Tuning a minibinder against NusG

The starting design is a 66-residue helical minibinder set against the transcriptional antiterminator NusG from Spirochaetota.

Target sequence: MHYFAVQVWTGHEQDYIRQLERDQGFAENFHIYLPTRKLNLRKLGKLKAVEQPVFPGYVFLEAPDAVLDRNLRWQLRTCNHFIRLLPATNQPRPLVDKDRLLLSHFISLHRPADTSKVYFDENDRIVVVEGALKGLEGCIVKVNRRKGRVKVLLDMCGSAFSLDLGFETIERADKSSADKGSAEQHEST

Starting binder sequence: GKPQYTREDVMYKLRQLFPEFKKKGMSNEEQKERLRAFVKEYEGKVSKKTAKRLHELEAYPLKDLN

A model of the two together, with the target as the first chain:
Amino acid sequence: MHYFAVQVWTGHEQDYIRQLERDQGFAENFHIYLPTRKLNLRKLGKLKAVEQPVFPGYVFLEAPDAVLDRNLRWQLRTCNHFIRLLPATNQPRPLVDKDRLLLSHFISLHRPADTSKVYFDENDRIVVVEGALKGLEGCIVKVNRRKGRVKVLLDMCGSAFSLDLGFETIERADKSSADKGSAEQHEST
Amino acid sequence: GKPQYTREDVMYKLRQLFPEFKKKGMSNEEQKERLRAFVKEYEGKVSKKTAKRLHELEAYPLKDLN
């Protein structure tokens, strides 16, 4: 299967997909992916789940062939909120290399990117055990231990996307370095 | 007058032609004739803004069919 980036109006990704899903015969050969992330935000003392695109303004067409036929290109262009196919509408090309691998990472989750399980090593570096951050460690640009969040900077099709993901700190499985007997000594003078 | 079809409705109808062209194995000339007939049929049934958009979108397939 091949994947193509479709640029659409930011905030209209689902509306674009809905239009294609109405079209006769589209789902027989094609599928549109919209990778999302889920983050619990505290608002007025309550946690509220917020789901947003990982790559705002982009949806990803799954197609059986590396060349999109003209009828499909006409169909994609005719939907409202269409901007362009990448790198160009008249000559779209499948995602390759790092872009293809990055998309595959999010598709393989089969759900919105959510909270990852991590621990911190002896140098206070984050170690990802499981979850959406696994495989994205090199993209981490900021860690907020107090809020349980990381910021990753993703490059997709030549554009940068800043993404916040949550994490849960867990006990390190390969040793007992989290001994409960770790004590802070106080000396009063 | 008031438009009979919204932009979304007429664009949906236009998009349904494209799988039909492939399914029926229509020649390039048959496809051109059908696209021009569609635009002529609907251009008076939509807002002026939508009719302009319809002509813009028609031009893309017509360019490919030459």

The binder rests mainly on its first and third helices. Its F18, Y60, P61, D64 and L65 gather around target W74, while M11, L14 and L57 cover target T78. Binder R15 and Q16 engage target D23, and K22 pairs with target D69.

Every statement about binding comes from a computed assessment of a modelled interface, so neither structures nor outcomes are measured. Each candidate is compared with the parent sequence, the best design up to that point. Substitutions always refer to the binder.

1. Q: What do Y12F, L57H and D64E do together? Y12 in helix 1 lies against target R22; in helix 3, L57 touches target T78 and D64 hydrogen-bonds to target W74. A: The candidate is favored by the calculation and becomes the parent sequence. F12 and H57 keep the same partners, although M11 leaves target T78. E64 holds on to W74 and adds a salt bridge to target R73, plausibly because glutamate reaches farther. This candidate alone cannot divide the credit among the substitutions.

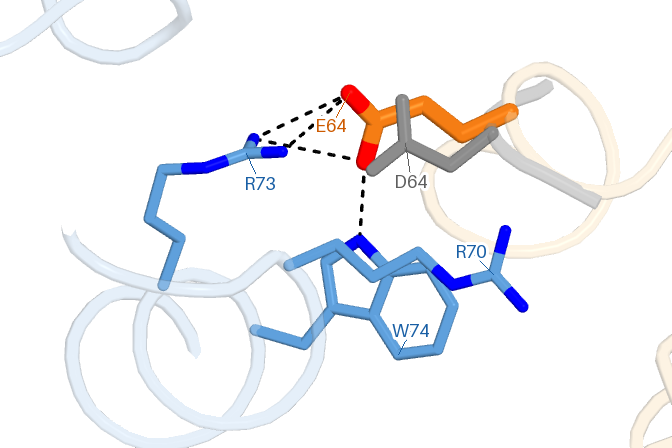
D64E beside target R70, R73 and W74, with the old side chain gray, the new one orange and the target's residues blue. These views use one predicted model apiece and draw its polar contacts as dashes; the discussion ignores those that don't recur across predictions.

2. Q: What happens with E64D alone, which shortens the side chain that links target R73 and W74? A: It ranks worse, and E64 stays. Aspartate keeps the hydrogen bond to W74 but loses the salt bridge to R73, and contacts shift around binder F18 and F21. Since the charge is unchanged, the likely advantage of glutamate is its length.

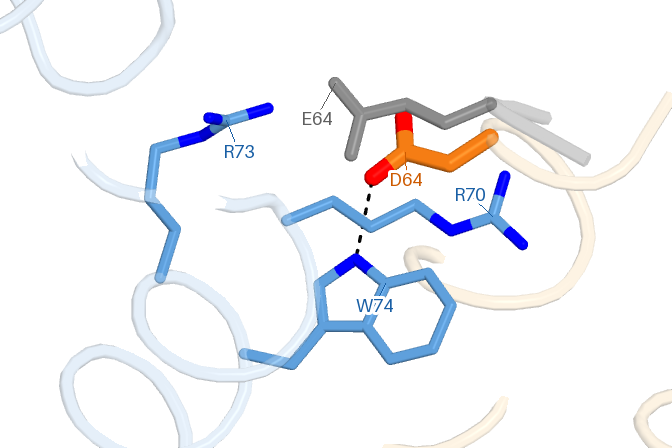
E64D with target R70, R73 and W74.

3. Q: How does L65V fare? L65, in helix 3, leans on target W74. A: The candidate is expected to be a much weaker binder and is dropped. V65 contacts target R70 instead. Helix 1 also resettles: L14 moves from target T78 to W74, and F18 loses its backbone hydrogen bond to target N71. Leucine's fit against the tryptophan probably helps seat the whole binder.

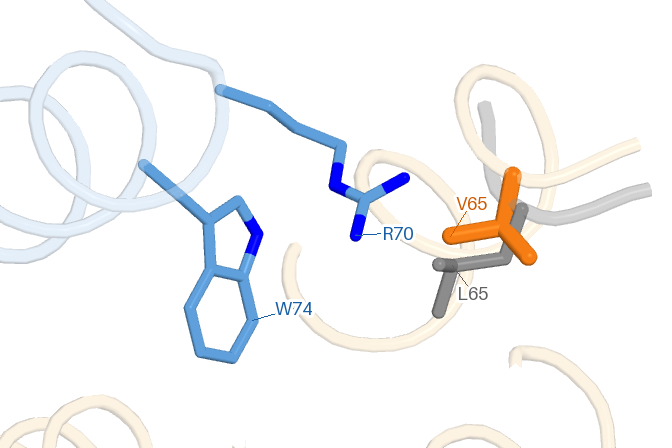
L65V with target R70 and W74.

4. Q: What follows from F18M, P19V and E64T? In helix 1, F18 nestles among target N71, W74 and Q75, and P19 grazes target Q24 and Q75. E64 links target R73 and W74. A: The set is predicted to be severely damaging, so the parent sequence stands. No reliable binding arrangement emerges. Losing both an aromatic ring and an acid beside W74 could be costly, but the effects cannot be separated.

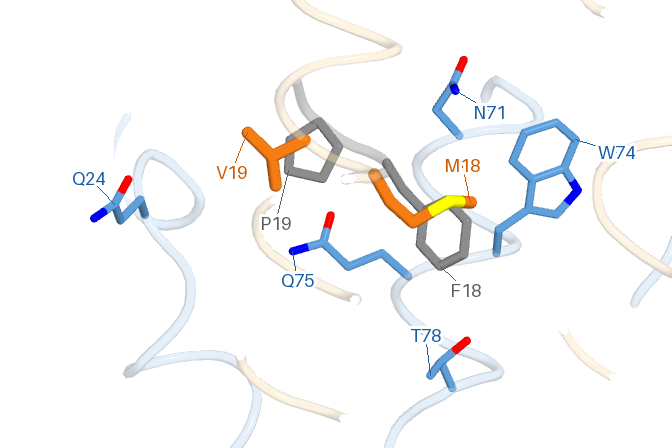
F18M and P19V, laid onto the earlier design's pose, with target Q24, N71, W74, Q75 and T78.

5. Q: What is the effect of Q16N? Q16, in helix 1, hydrogen-bonds to target D23 and the backbone of target Q24. A: The calculation strongly disfavors it, and Q16 is kept. N16 only brushes those residues. Asparagine offers the same amide on a shorter stem, apparently too short to make the bonds.

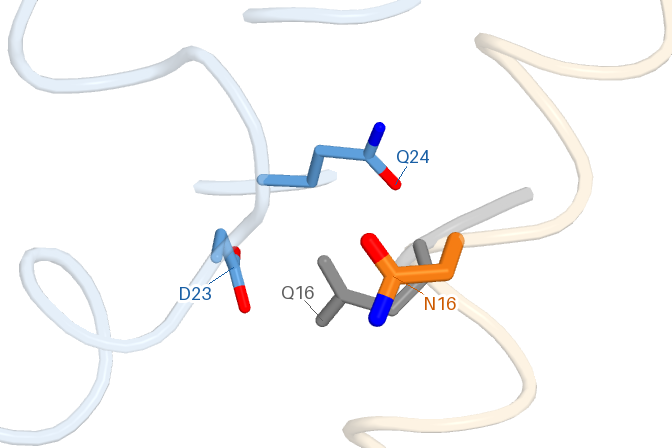
Q16N with target D23 and Q24.

6. Q: What about P19T, at a helix 1 position that only skims target Q24 and Q75? A: It ranks far worse and is not carried forward. The model cannot place this binder with confidence. Such light contacts do not explain the result; proline may instead shape the backbone beside F18.

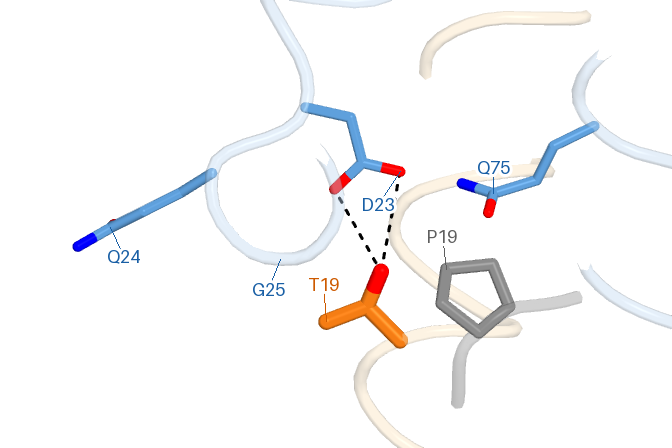
P19T with target D23, Q24, G25 and Q75.

7. Q: How do K22R, Y60L and E64Y compare with the parent sequence? K22, in helix 1, forms a salt bridge with target D69. Y60 hydrogen-bonds to target R73 and lies against target W74 and R77, while E64 links R73 and W74. A: The combination is predicted to destabilize the complex greatly and is set aside. R22 makes only glancing contacts, L60 has no lasting partner, and Y64 touches W74 without the polar bonds. Binder L65 also loses W74. Any of these losses could contribute.

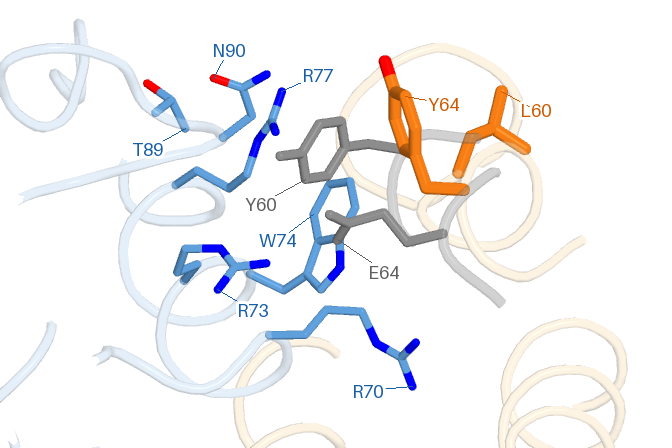
E64Y and Y60L with target R70, R73, W74, R77, T89 and N90.

8. Q: What does L65F do where leucine meets target W74? A: A much weaker binder is expected, so L65 remains. Like valine, phenylalanine ends up against target R70, with similar shifts at binder L14 and F18. A smaller and a larger hydrophobic residue both lose W74, suggesting that leucine's shape matters more than greasiness alone.

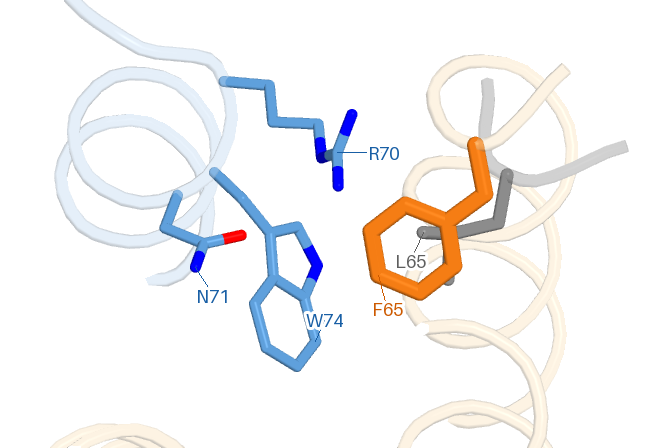
L65F with target R70, N71 and W74.

9. Q: Where do K22E, Q31V and E64K lead? K22 pairs with target D69 and E64 with target R73, while Q31 in helix 2 lightly meets target R70, N71 and W74. A: This candidate is heavily disfavored by the calculation and is discarded. It has no dependable position on the target. The charge reversals would put acid near acid and base near base, a plausible cause, though neither is tested alone.

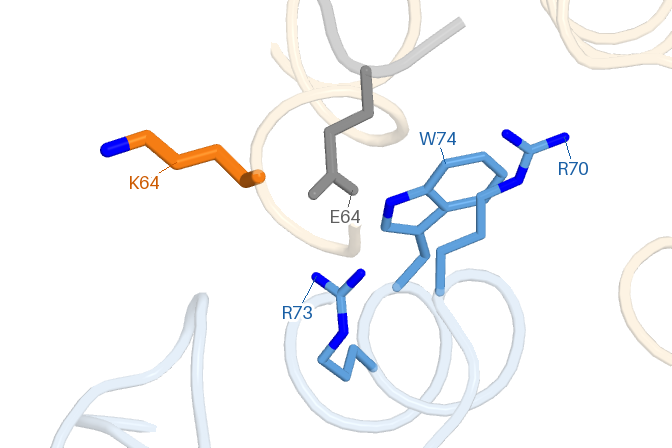
E64K, laid onto the earlier design's pose, with target R70, R73 and W74.

10. Q: What results from D9E, K13R and E64D? D9 and K13, in helix 1, have no regular target partner; E64 reaches target R73 and W74. A: The candidate ranks far worse, leaving the parent sequence unchanged, and its placement is uncertain. E64D alone carried a smaller penalty, so the helix 1 substitutions seem to add to it. The contacts do not show how.

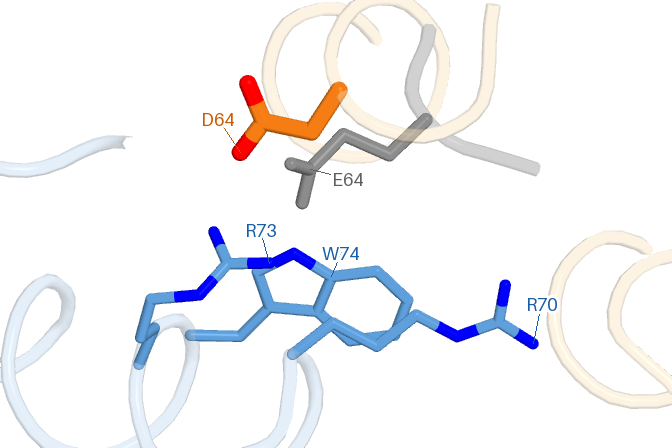
E64D, laid onto the earlier design's pose, with target R70, R73 and W74.

11. Q: How is R15Q received? R15, in helix 1, forms a salt bridge with target D23, hydrogen-bonds to the backbone of target Q19 and lies along target T78 and C79. A: It is predicted to be highly damaging, and R15 is retained. No trustworthy complex is modelled. Glutamine is neutral and shorter, so it probably cannot tie these parts of the target together.

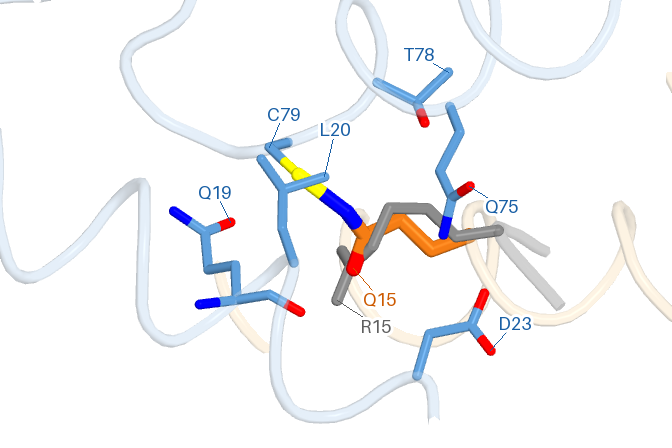
R15Q with target Q19, L20, D23, Q75, T78 and C79.

12. Q: What comes of L14M, F21S and R53M? In helix 1, L14 touches target T78 and F21 grazes target N71 and W74. R53, in helix 3, has no consistent target contact. A: Major destabilization of the complex is predicted, and none is adopted. The binder finds no well-defined seat. Replacing phenylalanine with serine might loosen the binder's own packing, but no single substitution can be blamed.

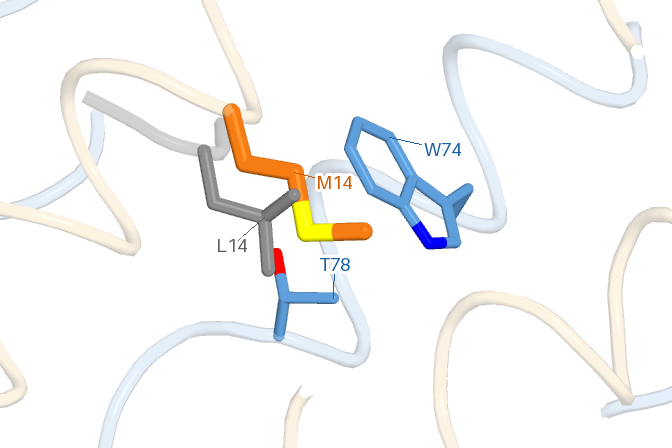
L14M with target W74 and T78.

13. Q: How do E8R, Y60H and E64Y perform? E8, in helix 1, has no stable target partner in the parent sequence. Y60 and E64 both engage target R73 and W74, and Y60 also meets target R77. A: The calculation disfavors this candidate by a wide margin, so it is dropped. Its binding geometry is unresolved. As in candidate 7, positions 60 and 64 change together, and losing the acid facing R73 may be part of the cost.

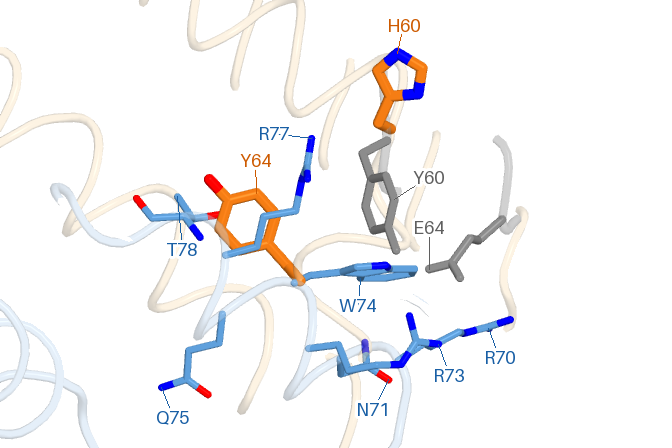
E64Y and Y60H, laid onto the earlier design's pose, with target R70, N71, R73, W74, Q75, R77 and T78.

14. Q: What does P61V do? P61 sits in helix 3, against target W74. A: The substitution is predicted to be advantageous, and this candidate becomes the parent sequence. V61 still touches W74, while binder M11 regains target T78 and H57 gains a hydrogen bond to target R77. Valine supplies the backbone NH that proline lacks, which may let the helix settle more closely against the target.

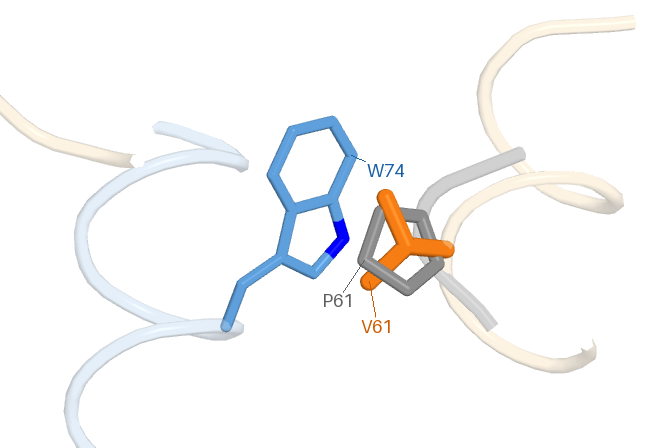
P61V with target W74.

15. Q: What is the outcome of L14V, R15Q and E56D? L14 touches target T78, R15 links target D23 with the surface around T78, and E56 in helix 3 just brushes target R77. A: This candidate is expected to be a far weaker binder and is not kept. The model gives it no convincing placement. R15Q was already very costly alone and may suffice to explain this, leaving the other substitutions unjudged.

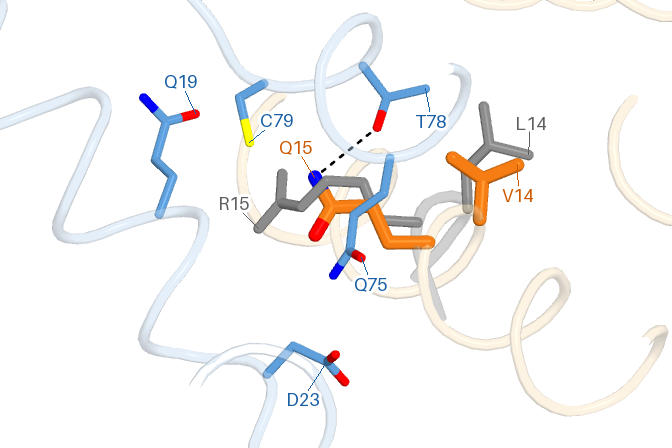
R15Q and L14V with target Q19, D23, Q75, T78 and C79.

The best design overall is candidate 14, carrying Y12F, L57H, P61V and D64E. It ranks better than the start, and its interface is predicted with confidence.

Final binder sequence: GKPQYTREDVMFKLRQLFPEFKKKGMSNEEQKERLRAFVKEYEGKVSKKTAKRLHEHEAYVLKELN

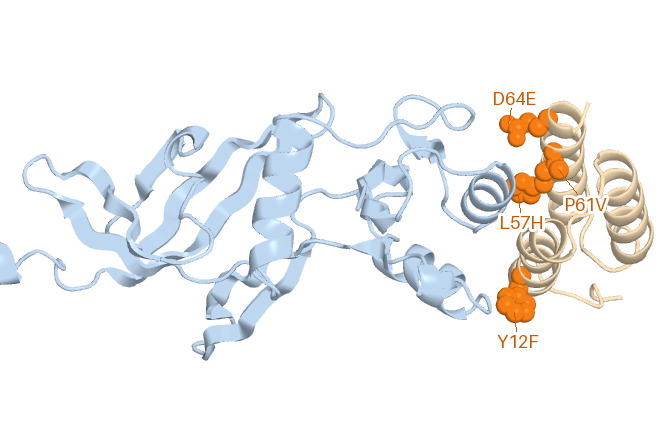
The whole final complex, with the target pale blue, the binder pale orange and the side chains that differ from the start as orange spheres.

Against this target, the predictions favor a close-fitting cluster around W74, edged by polar side chains long enough to reach their partners. Single substitutions support leucine at binder position 65, valine over proline at 61, glutamate at 64 for target R73, and arginine at 15 and glutamine at 16 for target D23. Proline is preferred to threonine at 19 despite its slight contact.

The best model also uses binder F18 and Y60 beside target W74, M11 and L14 over target T78, H57 at target R77, and K22 opposite target D69, though their individual contributions are not isolated. The predictions argue against shortening the polar side chains at 16 and 64, removing the charge at 15, or trading leucine 65 for valine or phenylalanine. More tentatively, they discourage reversing the charges at 22 and 64.